# Substitutions in a minibinder against CopR

The target was the transcriptional activator protein CopR from Burkholderiales.

Target sequence: MHILLAEDDPALAESTARALRSQGWVVDHTPRGEPVPTSVKTDPYDLLILDIGLIGIDGFETLRRVREQGSTLPVLMLTARDAIEDRVHGLEMGADDYLVKRSRWPS

Starting binder sequence: SVLIRNIEVLLALLEHLIDRYERGRGIATVQEMRNLVNAIGELIDQAEREHPEDAEYIRYLRREHERLFRRVEALARAEAQ

Modelled complex:
């Protein structure tokens, strides 16, 4: 499996990529959303893992640009909070799935 | 904690892979999902040792892991039939 990971925190990105790579998967990483549409267009990814809280264009805008190109690439959105508003917005933008990155429990 | 964050991401990914497989749009094999279940279990064991201050949250993560483990094993049984 070939994954594109869009995550701007370098410690989290490295740890996440290492865990995914230990499964035998190929993982490319970008800290910003701007290059993601081009990467998706030019490389044969199986999954995009996309943090909503990216610096620059955020994950919602990034997803919008990816879908605007006609891509049907599966997208897994990550958020730091379990906000219904963020879930609804992600689904309206064409996310395949929506995940809550829980930073504090129990929420 | 970076460790707990990774467990969260991997649980989320595992659930996503299971959901896609059940809809007939799978991108991972059942064996790949089993391997991921095992890897998550090892990380949760590590988190229990290294982060006793988060024990309640880690118990929540383990319950989620067990729920997903049961779903993967059900898929494995269906595939064998």
């Amino acid at each position: 499996m070939h994954i594109l990971l869009a995550e701007d925190d370098p410690a989290l990105a490295e740890s996440t990529a290492r865990a995914l790579r230990s499964q035998g998967w190929v993982v490319d990483h970008t800290p910003r959303g701007e290059p993601v549409p081009t990467s998706v267009k030019t490389d044969p990814y199986d999954l995009l893992i996309l943090d909503i809280g990216l610096i620059g264009i955020d994950g919602f805008e990034t997803l919008r640009r990816v879908r605007e190109q006609g891509s049907t690439l599966p997208v897994l959105m990550l958020t730091a909070r379990d906000a219904i508003e963020d879930r609804v917005h992600g689904l309206e933008m064409g996310a395949d799935d929506y995940l809550v990155k829980r930073s504090r429990w129990p929420s | 904690s970076v460790l707990i964050r990774n467990i969260e991401v991997l649980l989320a990914l595992l659930e996503h892979l299971i959901d896609r497989y059940e809809r007939g749009r799978g991108i991972a094999t059942v064996q790949e999902m089993r391997n991921l279940v095992n890897a998550i279990g090892e990380l949760i064991d590590q988190a229990e040792r290294e982060h006793p201050e988060d024990a309640e949250y880690i118990r929540y993560l383990r319950r989620e892991h067990e729920r997903l483990f049961r779903r993967v094993e059900a898929l494995a049984r269906a595939e064998a039939q």

Every structure and binding outcome here came from a prediction, not a measurement.

## Helix 1 and the helix 3 edge

Trial 1 changed binder leucine 17 to isoleucine in helix 1, where the leucine grazed target Met1 and Trp25. The variant ranked worse than the reference (the best design so far, initially the starting sequence). Ile17 made the same light contacts, so the cost may have come from its beta-branched shape, which suits helices less well.

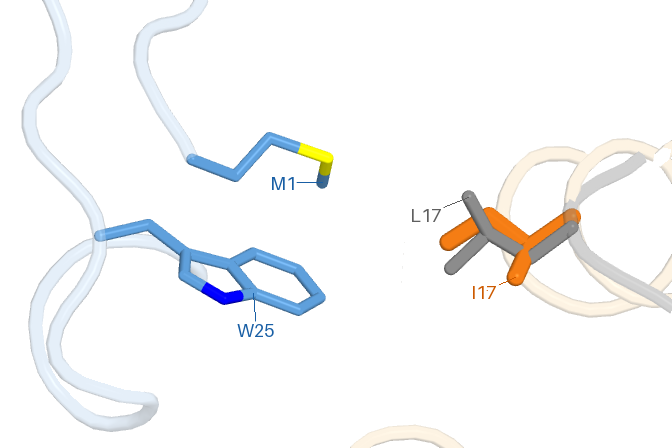
Leucine 17 to isoleucine near target Met1 and Trp25, with the old side chain gray, the new one orange and target residues blue. Throughout, dashed lines are the polar contacts of just the one model drawn; the text follows the consensus of the predictions, so the two can differ.

In helix 3, binder Glu56 rested against target Trp105, and trial 2 changed this glutamate to isoleucine. Predicted affinity fell. Ile56 found no lasting partner, the pose shifted, and binder Arg20 lost its salt bridge to target Asp96, suggesting a disturbance well beyond the substituted site.

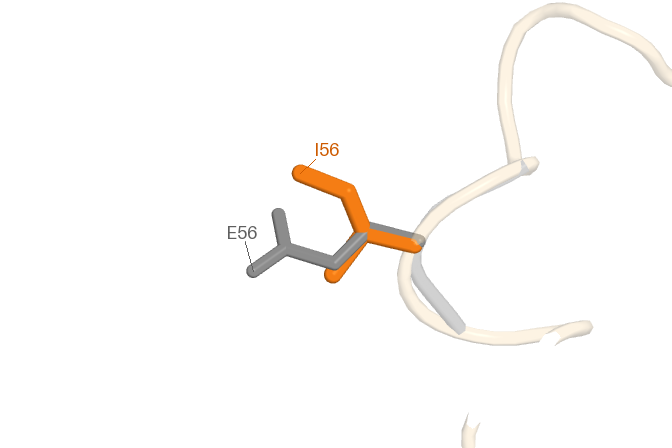
Glutamate 56 to isoleucine, with the old binder overlaid on the new pose and no target residue near enough to draw.

Trial 3 changed leucine 17 to tyrosine, again beside target Met1 and Trp25. The predicted loss was large. The binder could no longer be placed reliably, perhaps because a hydroxyl-bearing ring was hard to accommodate among nonpolar neighbors.

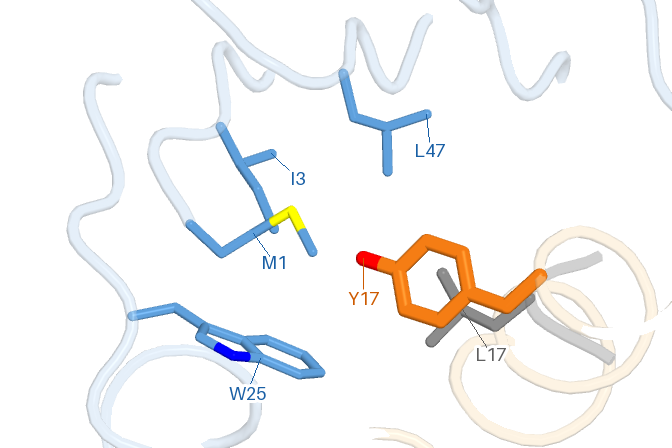
Leucine 17 to tyrosine, with target Met1, Ile3, Trp25 and Leu47.

Trial 4 combined leucine 10 to asparagine with histidine 16 to asparagine, both in helix 1. The leucine lay against target Ala19, while the histidine brushed target Leu47, Pro74, Leu76 and Asp96. The modelled interaction got weaker. Both asparagines made only glancing contacts, and binder Leu13 lost its packing with target Leu76. Short polar side chains probably covered this greasy surface poorly.

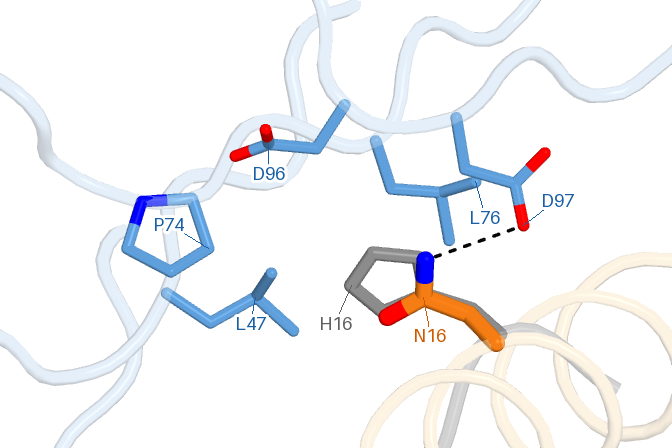
Histidine 16 to asparagine, with target Leu47, Pro74, Leu76, Asp96 and Asp97.

Trial 5 paired arginine 20 to valine with tyrosine 57 to phenylalanine. The arginine met target Pro74 and Asp96, and the tyrosine leaned on target Trp105. The predicted effect was negative. Phe57 kept its packing while Val20 lost both partners, making the arginine the likelier source of the loss.

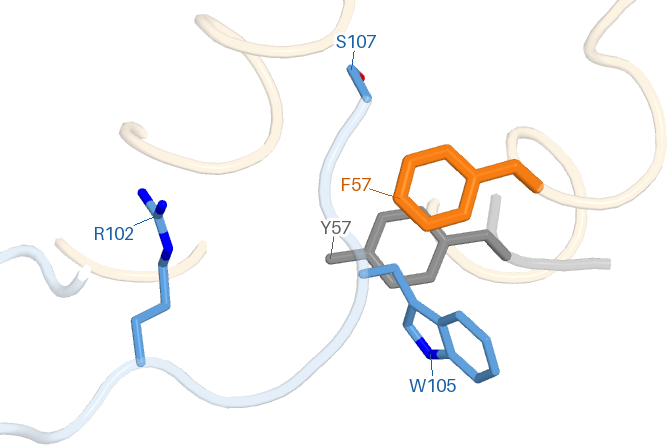
Tyrosine 57 to phenylalanine, with target Arg102, Trp105 and Ser107.

## Helix 2 and the central hydrophobic patch

Trial 6 changed leucine 36 to alanine in helix 2, at a residue that made a backbone hydrogen bond with target Gln23. It ranked worse. That bond survived, but packing disappeared between binder Leu10 and target Ala19, and between binder Ile27 and target Leu47. The leucine's bulk may have helped seat the binder.

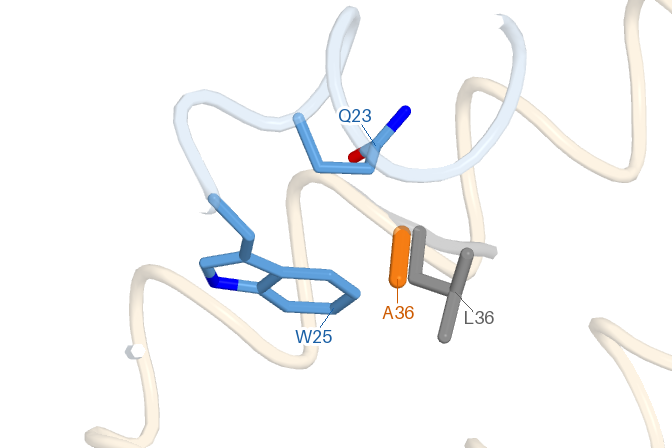
Leucine 36 to alanine, with target Gln23 and Trp25.

Trial 7 changed leucine 13 to tyrosine in helix 1 and tyrosine 60 to phenylalanine in helix 3. The original residues touched target Leu76 and Trp105, respectively. Predicted affinity fell sharply, and no dependable pose emerged. Burying a large, polar-tipped ring at position 13 was a plausible cause, though the substitutions were not separated.

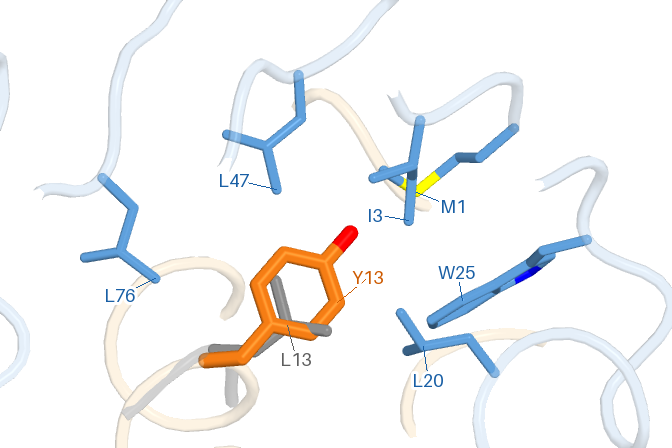
Leucine 13 to tyrosine, with target Leu20, Trp25, Leu47 and Leu76 among its neighbors.

Trial 8 changed alanine 39 to phenylalanine in helix 2, where the alanine only just reached target Gln23. Predicted affinity rose, and this variant became the reference. Phe39 settled against target Ala19, whose small side chain probably left room for a ring to cover more of the target helix.

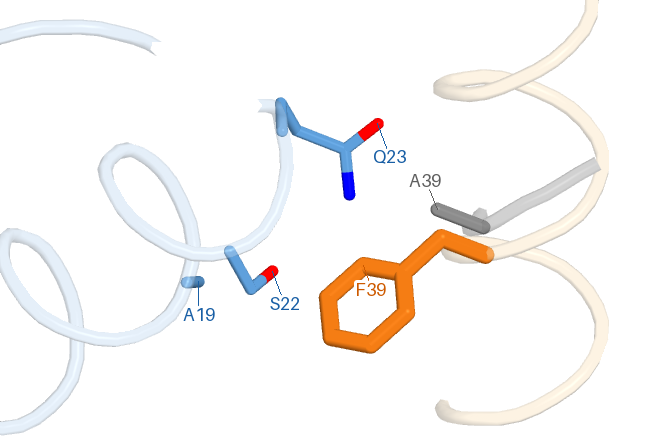
Alanine 39 to phenylalanine, with target Ala19, Ser22 and Gln23.

In the new reference, binder His16 lay against target Tyr98. Trial 9 changed histidine 16 to arginine and gave a predicted loss. Arg16 kept that contact and added a salt bridge to target Asp96 and a hydrogen bond to its backbone, so the contacts did not explain the result.

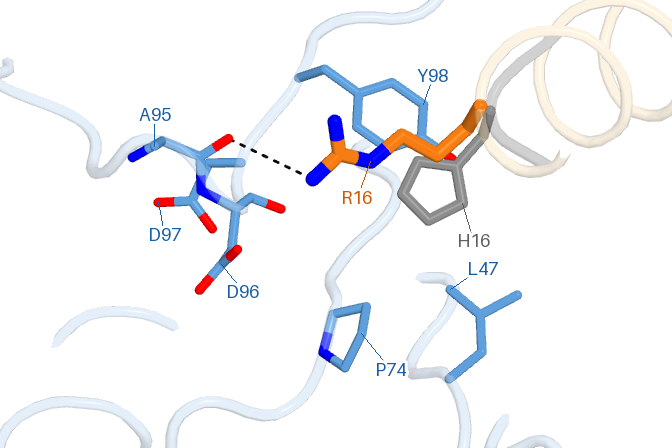
Histidine 16 to arginine, with target residues including Pro74, Asp96 and Tyr98.

Trial 10 changed glutamate 8 to isoleucine and leucine 13 to valine. The glutamate skimmed target Arg102, and the leucine sat on target Leu76. The pair ranked worse. Ile8 grazed target Val100, while Val13 packed against target Trp25 instead. Binder Arg5 gained polar contacts with target Glu7 and Thr16, but valine may have been too short to fill the leucine's place.

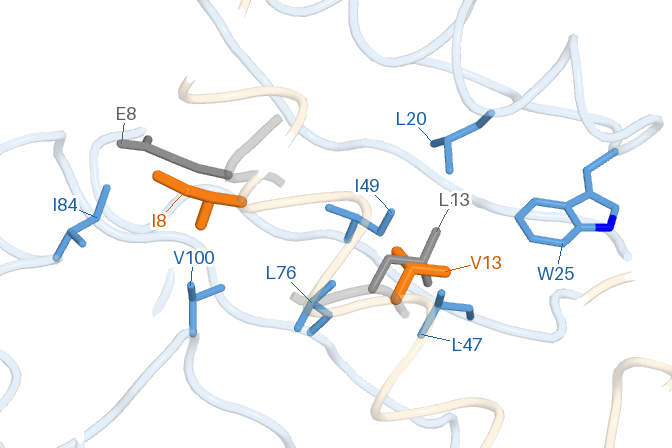
Leucine 13 to valine and glutamate 8 to isoleucine, with target residues including Trp25, Leu76 and Val100.

Trial 11 combined leucine 13 to phenylalanine, at the contact with target Leu76, and tyrosine 60 to valine, at a faint contact with target Arg104. The modelled interaction weakened. Phe13 reached target Ile3, Leu20, Trp25, Leu47, Ile49 and Leu76, whereas Val60 held no contact and binder Leu36 stopped packing against target Gln23. The ring may have crowded the patch, although the loss of Tyr60 could also have mattered.

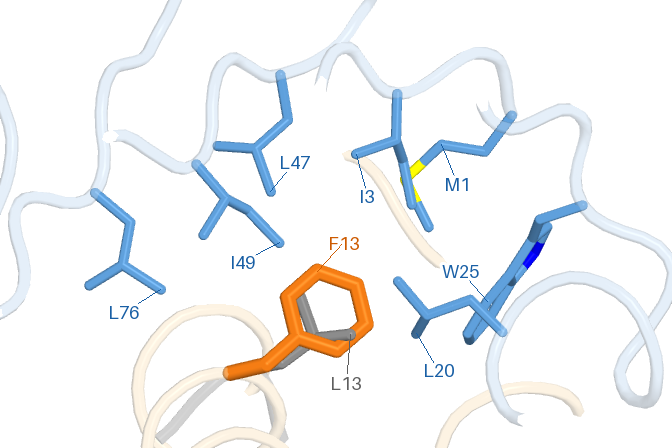
Leucine 13 to phenylalanine, with target Met1, Ile3, Leu20, Trp25, Leu47, Ile49 and Leu76.

## Along the length of helix 1

Trial 12 changed arginine 20 to alanine. In this reference, the arginine rested on target Pro74 without the earlier salt bridge. Predicted affinity dropped. Ala20 had no persistent contact, suggesting that arginine's long side chain was useful for its reach and packing.

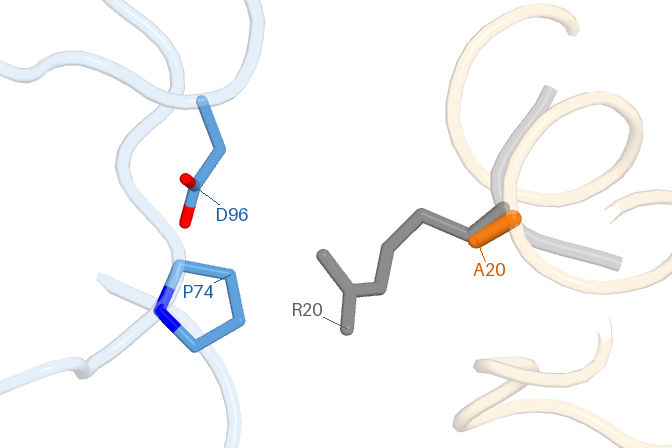
Arginine 20 to alanine, with target Pro74 and Asp96.

Trial 13 paired asparagine 6 to leucine with glutamate 15 to arginine. The asparagine formed hydrogen bonds to target Ser15 and Thr16, while the glutamate had no regular partner on the target. The result was a predicted gain, and both substitutions joined Phe39 in the reference. Leu6 lay across target Ser15, Thr16 and Ala19, and Arg15 stayed out of steady contact. Leucine was the likelier contributor, since nonpolar packing can outweigh hydrogen bonds that compete with water, but neither substitution was tested alone.

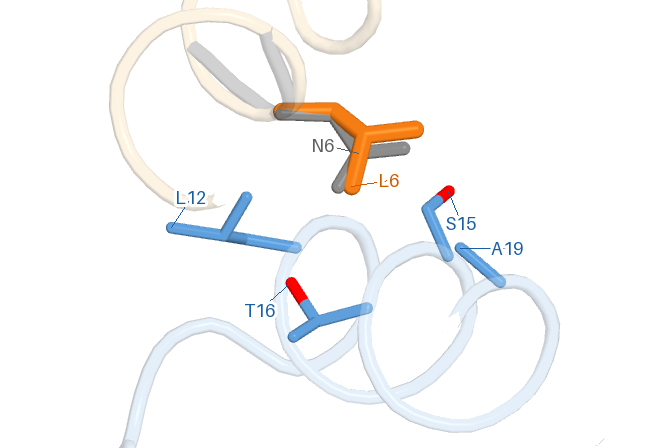
Asparagine 6 to leucine near target Leu12, Ser15, Thr16 and Ala19, with the old binder overlaid on the new pose.

Trial 14 changed leucine 13 to lysine and, in helix 3, arginine 63 to glycine. The leucine still touched target Leu76, and the arginine made no stable target contact. This variant ranked far worse and had no reliable binding pose. A charge in the hydrophobic patch was a likely problem, and glycine may also have loosened helix 3.

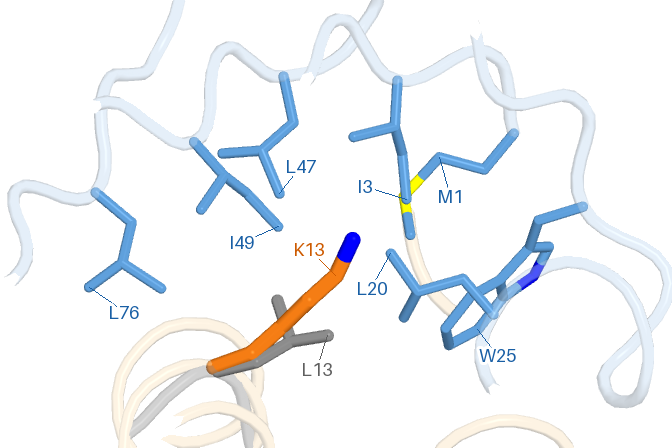
Leucine 13 to lysine, overlaid on the earlier pose, with target residues including Trp25, Leu47 and Leu76.

Trial 15 changed histidine 16 to phenylalanine, where the histidine now only brushed target Leu47, Pro74 and Val75. Predicted affinity was about level, so the reference stayed. Phe16 packed against those residues and target Leu76, Asp97 and Tyr98, while binder Leu17 lost its hold on target Met1. The wider contact may have been offset by such adjustments.

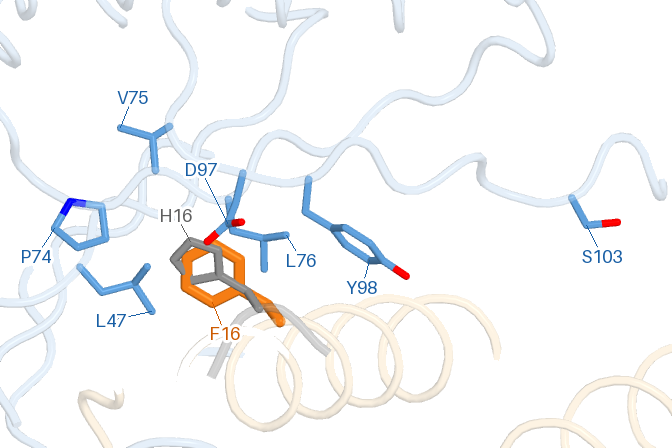
Histidine 16 to phenylalanine, with target residues including Leu47, Pro74, Leu76 and Tyr98.

Trial 16 combined leucine 10 to isoleucine with leucine 13 to glutamate. Leu10 lightly touched target Ala19 and Leu20, and Leu13 rested on target Leu76. The predicted effect was strongly negative, leaving the pose uncertain. As with lysine, the cost of burying a charge at position 13 seemed the likeliest reason.

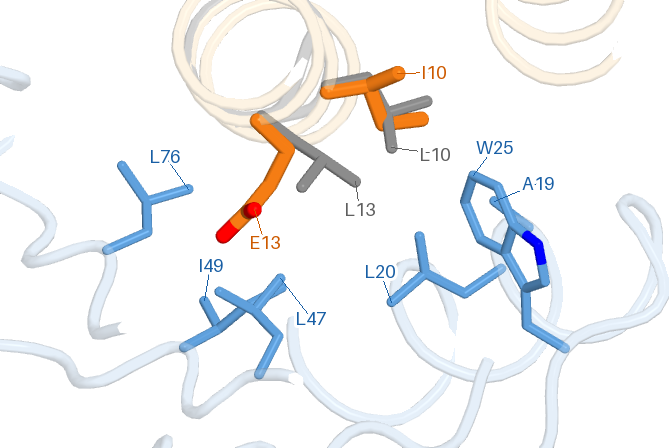
Leucine 13 to glutamate and leucine 10 to isoleucine, overlaid on the earlier pose, with target residues including Ala19, Leu20 and Leu76.

Trial 17 changed leucine 17 to phenylalanine, at a contact with target Met1. The ranking was essentially unchanged, and the leucine was kept. Phe17 met target Met1, Trp25 and Leu47, but binder Ile27 lost target Met1 and binder Ala12 lost target Leu99, possibly an even trade. Tolerance of this ring pointed to the hydroxyl as tyrosine's problem in trial 3, although the references differed.

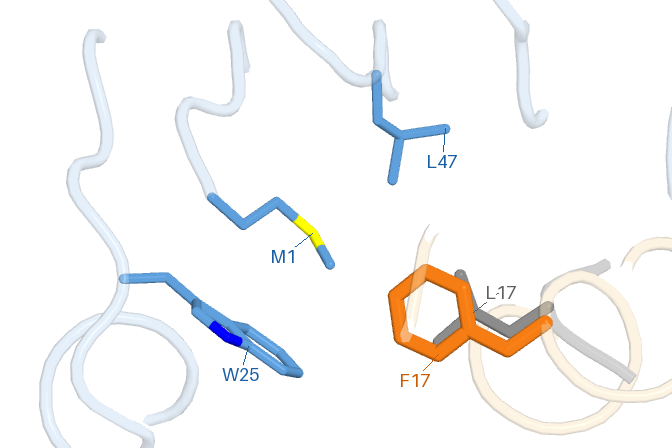
Leucine 17 to phenylalanine, with target Met1, Trp25 and Leu47.

## The whole interface

The best design came from trial 13 and ranked far better than the start, with a confidently predicted interface. It carried asparagine 6 to leucine, glutamate 15 to arginine and alanine 39 to phenylalanine.

Final binder sequence: SVLIRLIEVLLALLRHLIDRYERGRGIATVQEMRNLVNFIGELIDQAEREHPEDAEYIRYLRREHERLFRRVEALARAEAQ

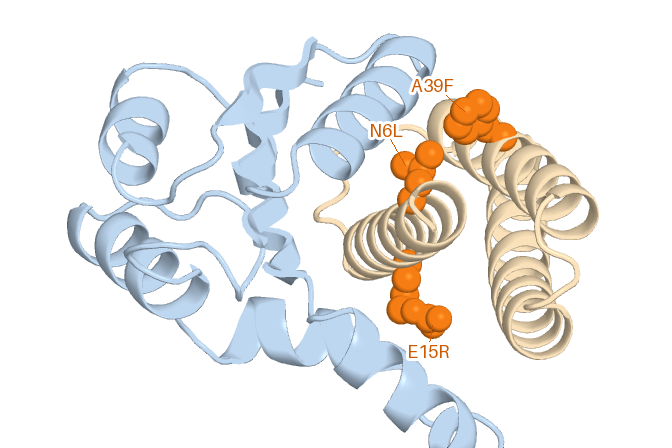
The final complex, with the target pale blue, the binder pale orange and the side chains that differ from the start as orange spheres.

The predictions favored a largely nonpolar face built from helices 1 and 2 and the intervening Ile27. At its center, binder Leu13 met target Leu76, and every variant replacing it ranked worse, though each carried a second substitution. Around it, the predictions favored leucine or phenylalanine at binder position 17, a long arginine at 20 against target Pro74, and leucine at 36 beside target Gln23 and Trp25. Both predicted gains placed hydrophobic side chains over target Ala19: Phe39 alone, and Leu6 together with Arg15.

The predictions argued most strongly against variants with a charge at binder position 13 or tyrosine at 13 or 17. They also disfavored shortening Arg20 or Leu36, arginine at 16, and isoleucine at 17 or 56. Extra contacts alone were a poor guide, since phenylalanine at 16 or 17 touched more of the target without raising predicted affinity.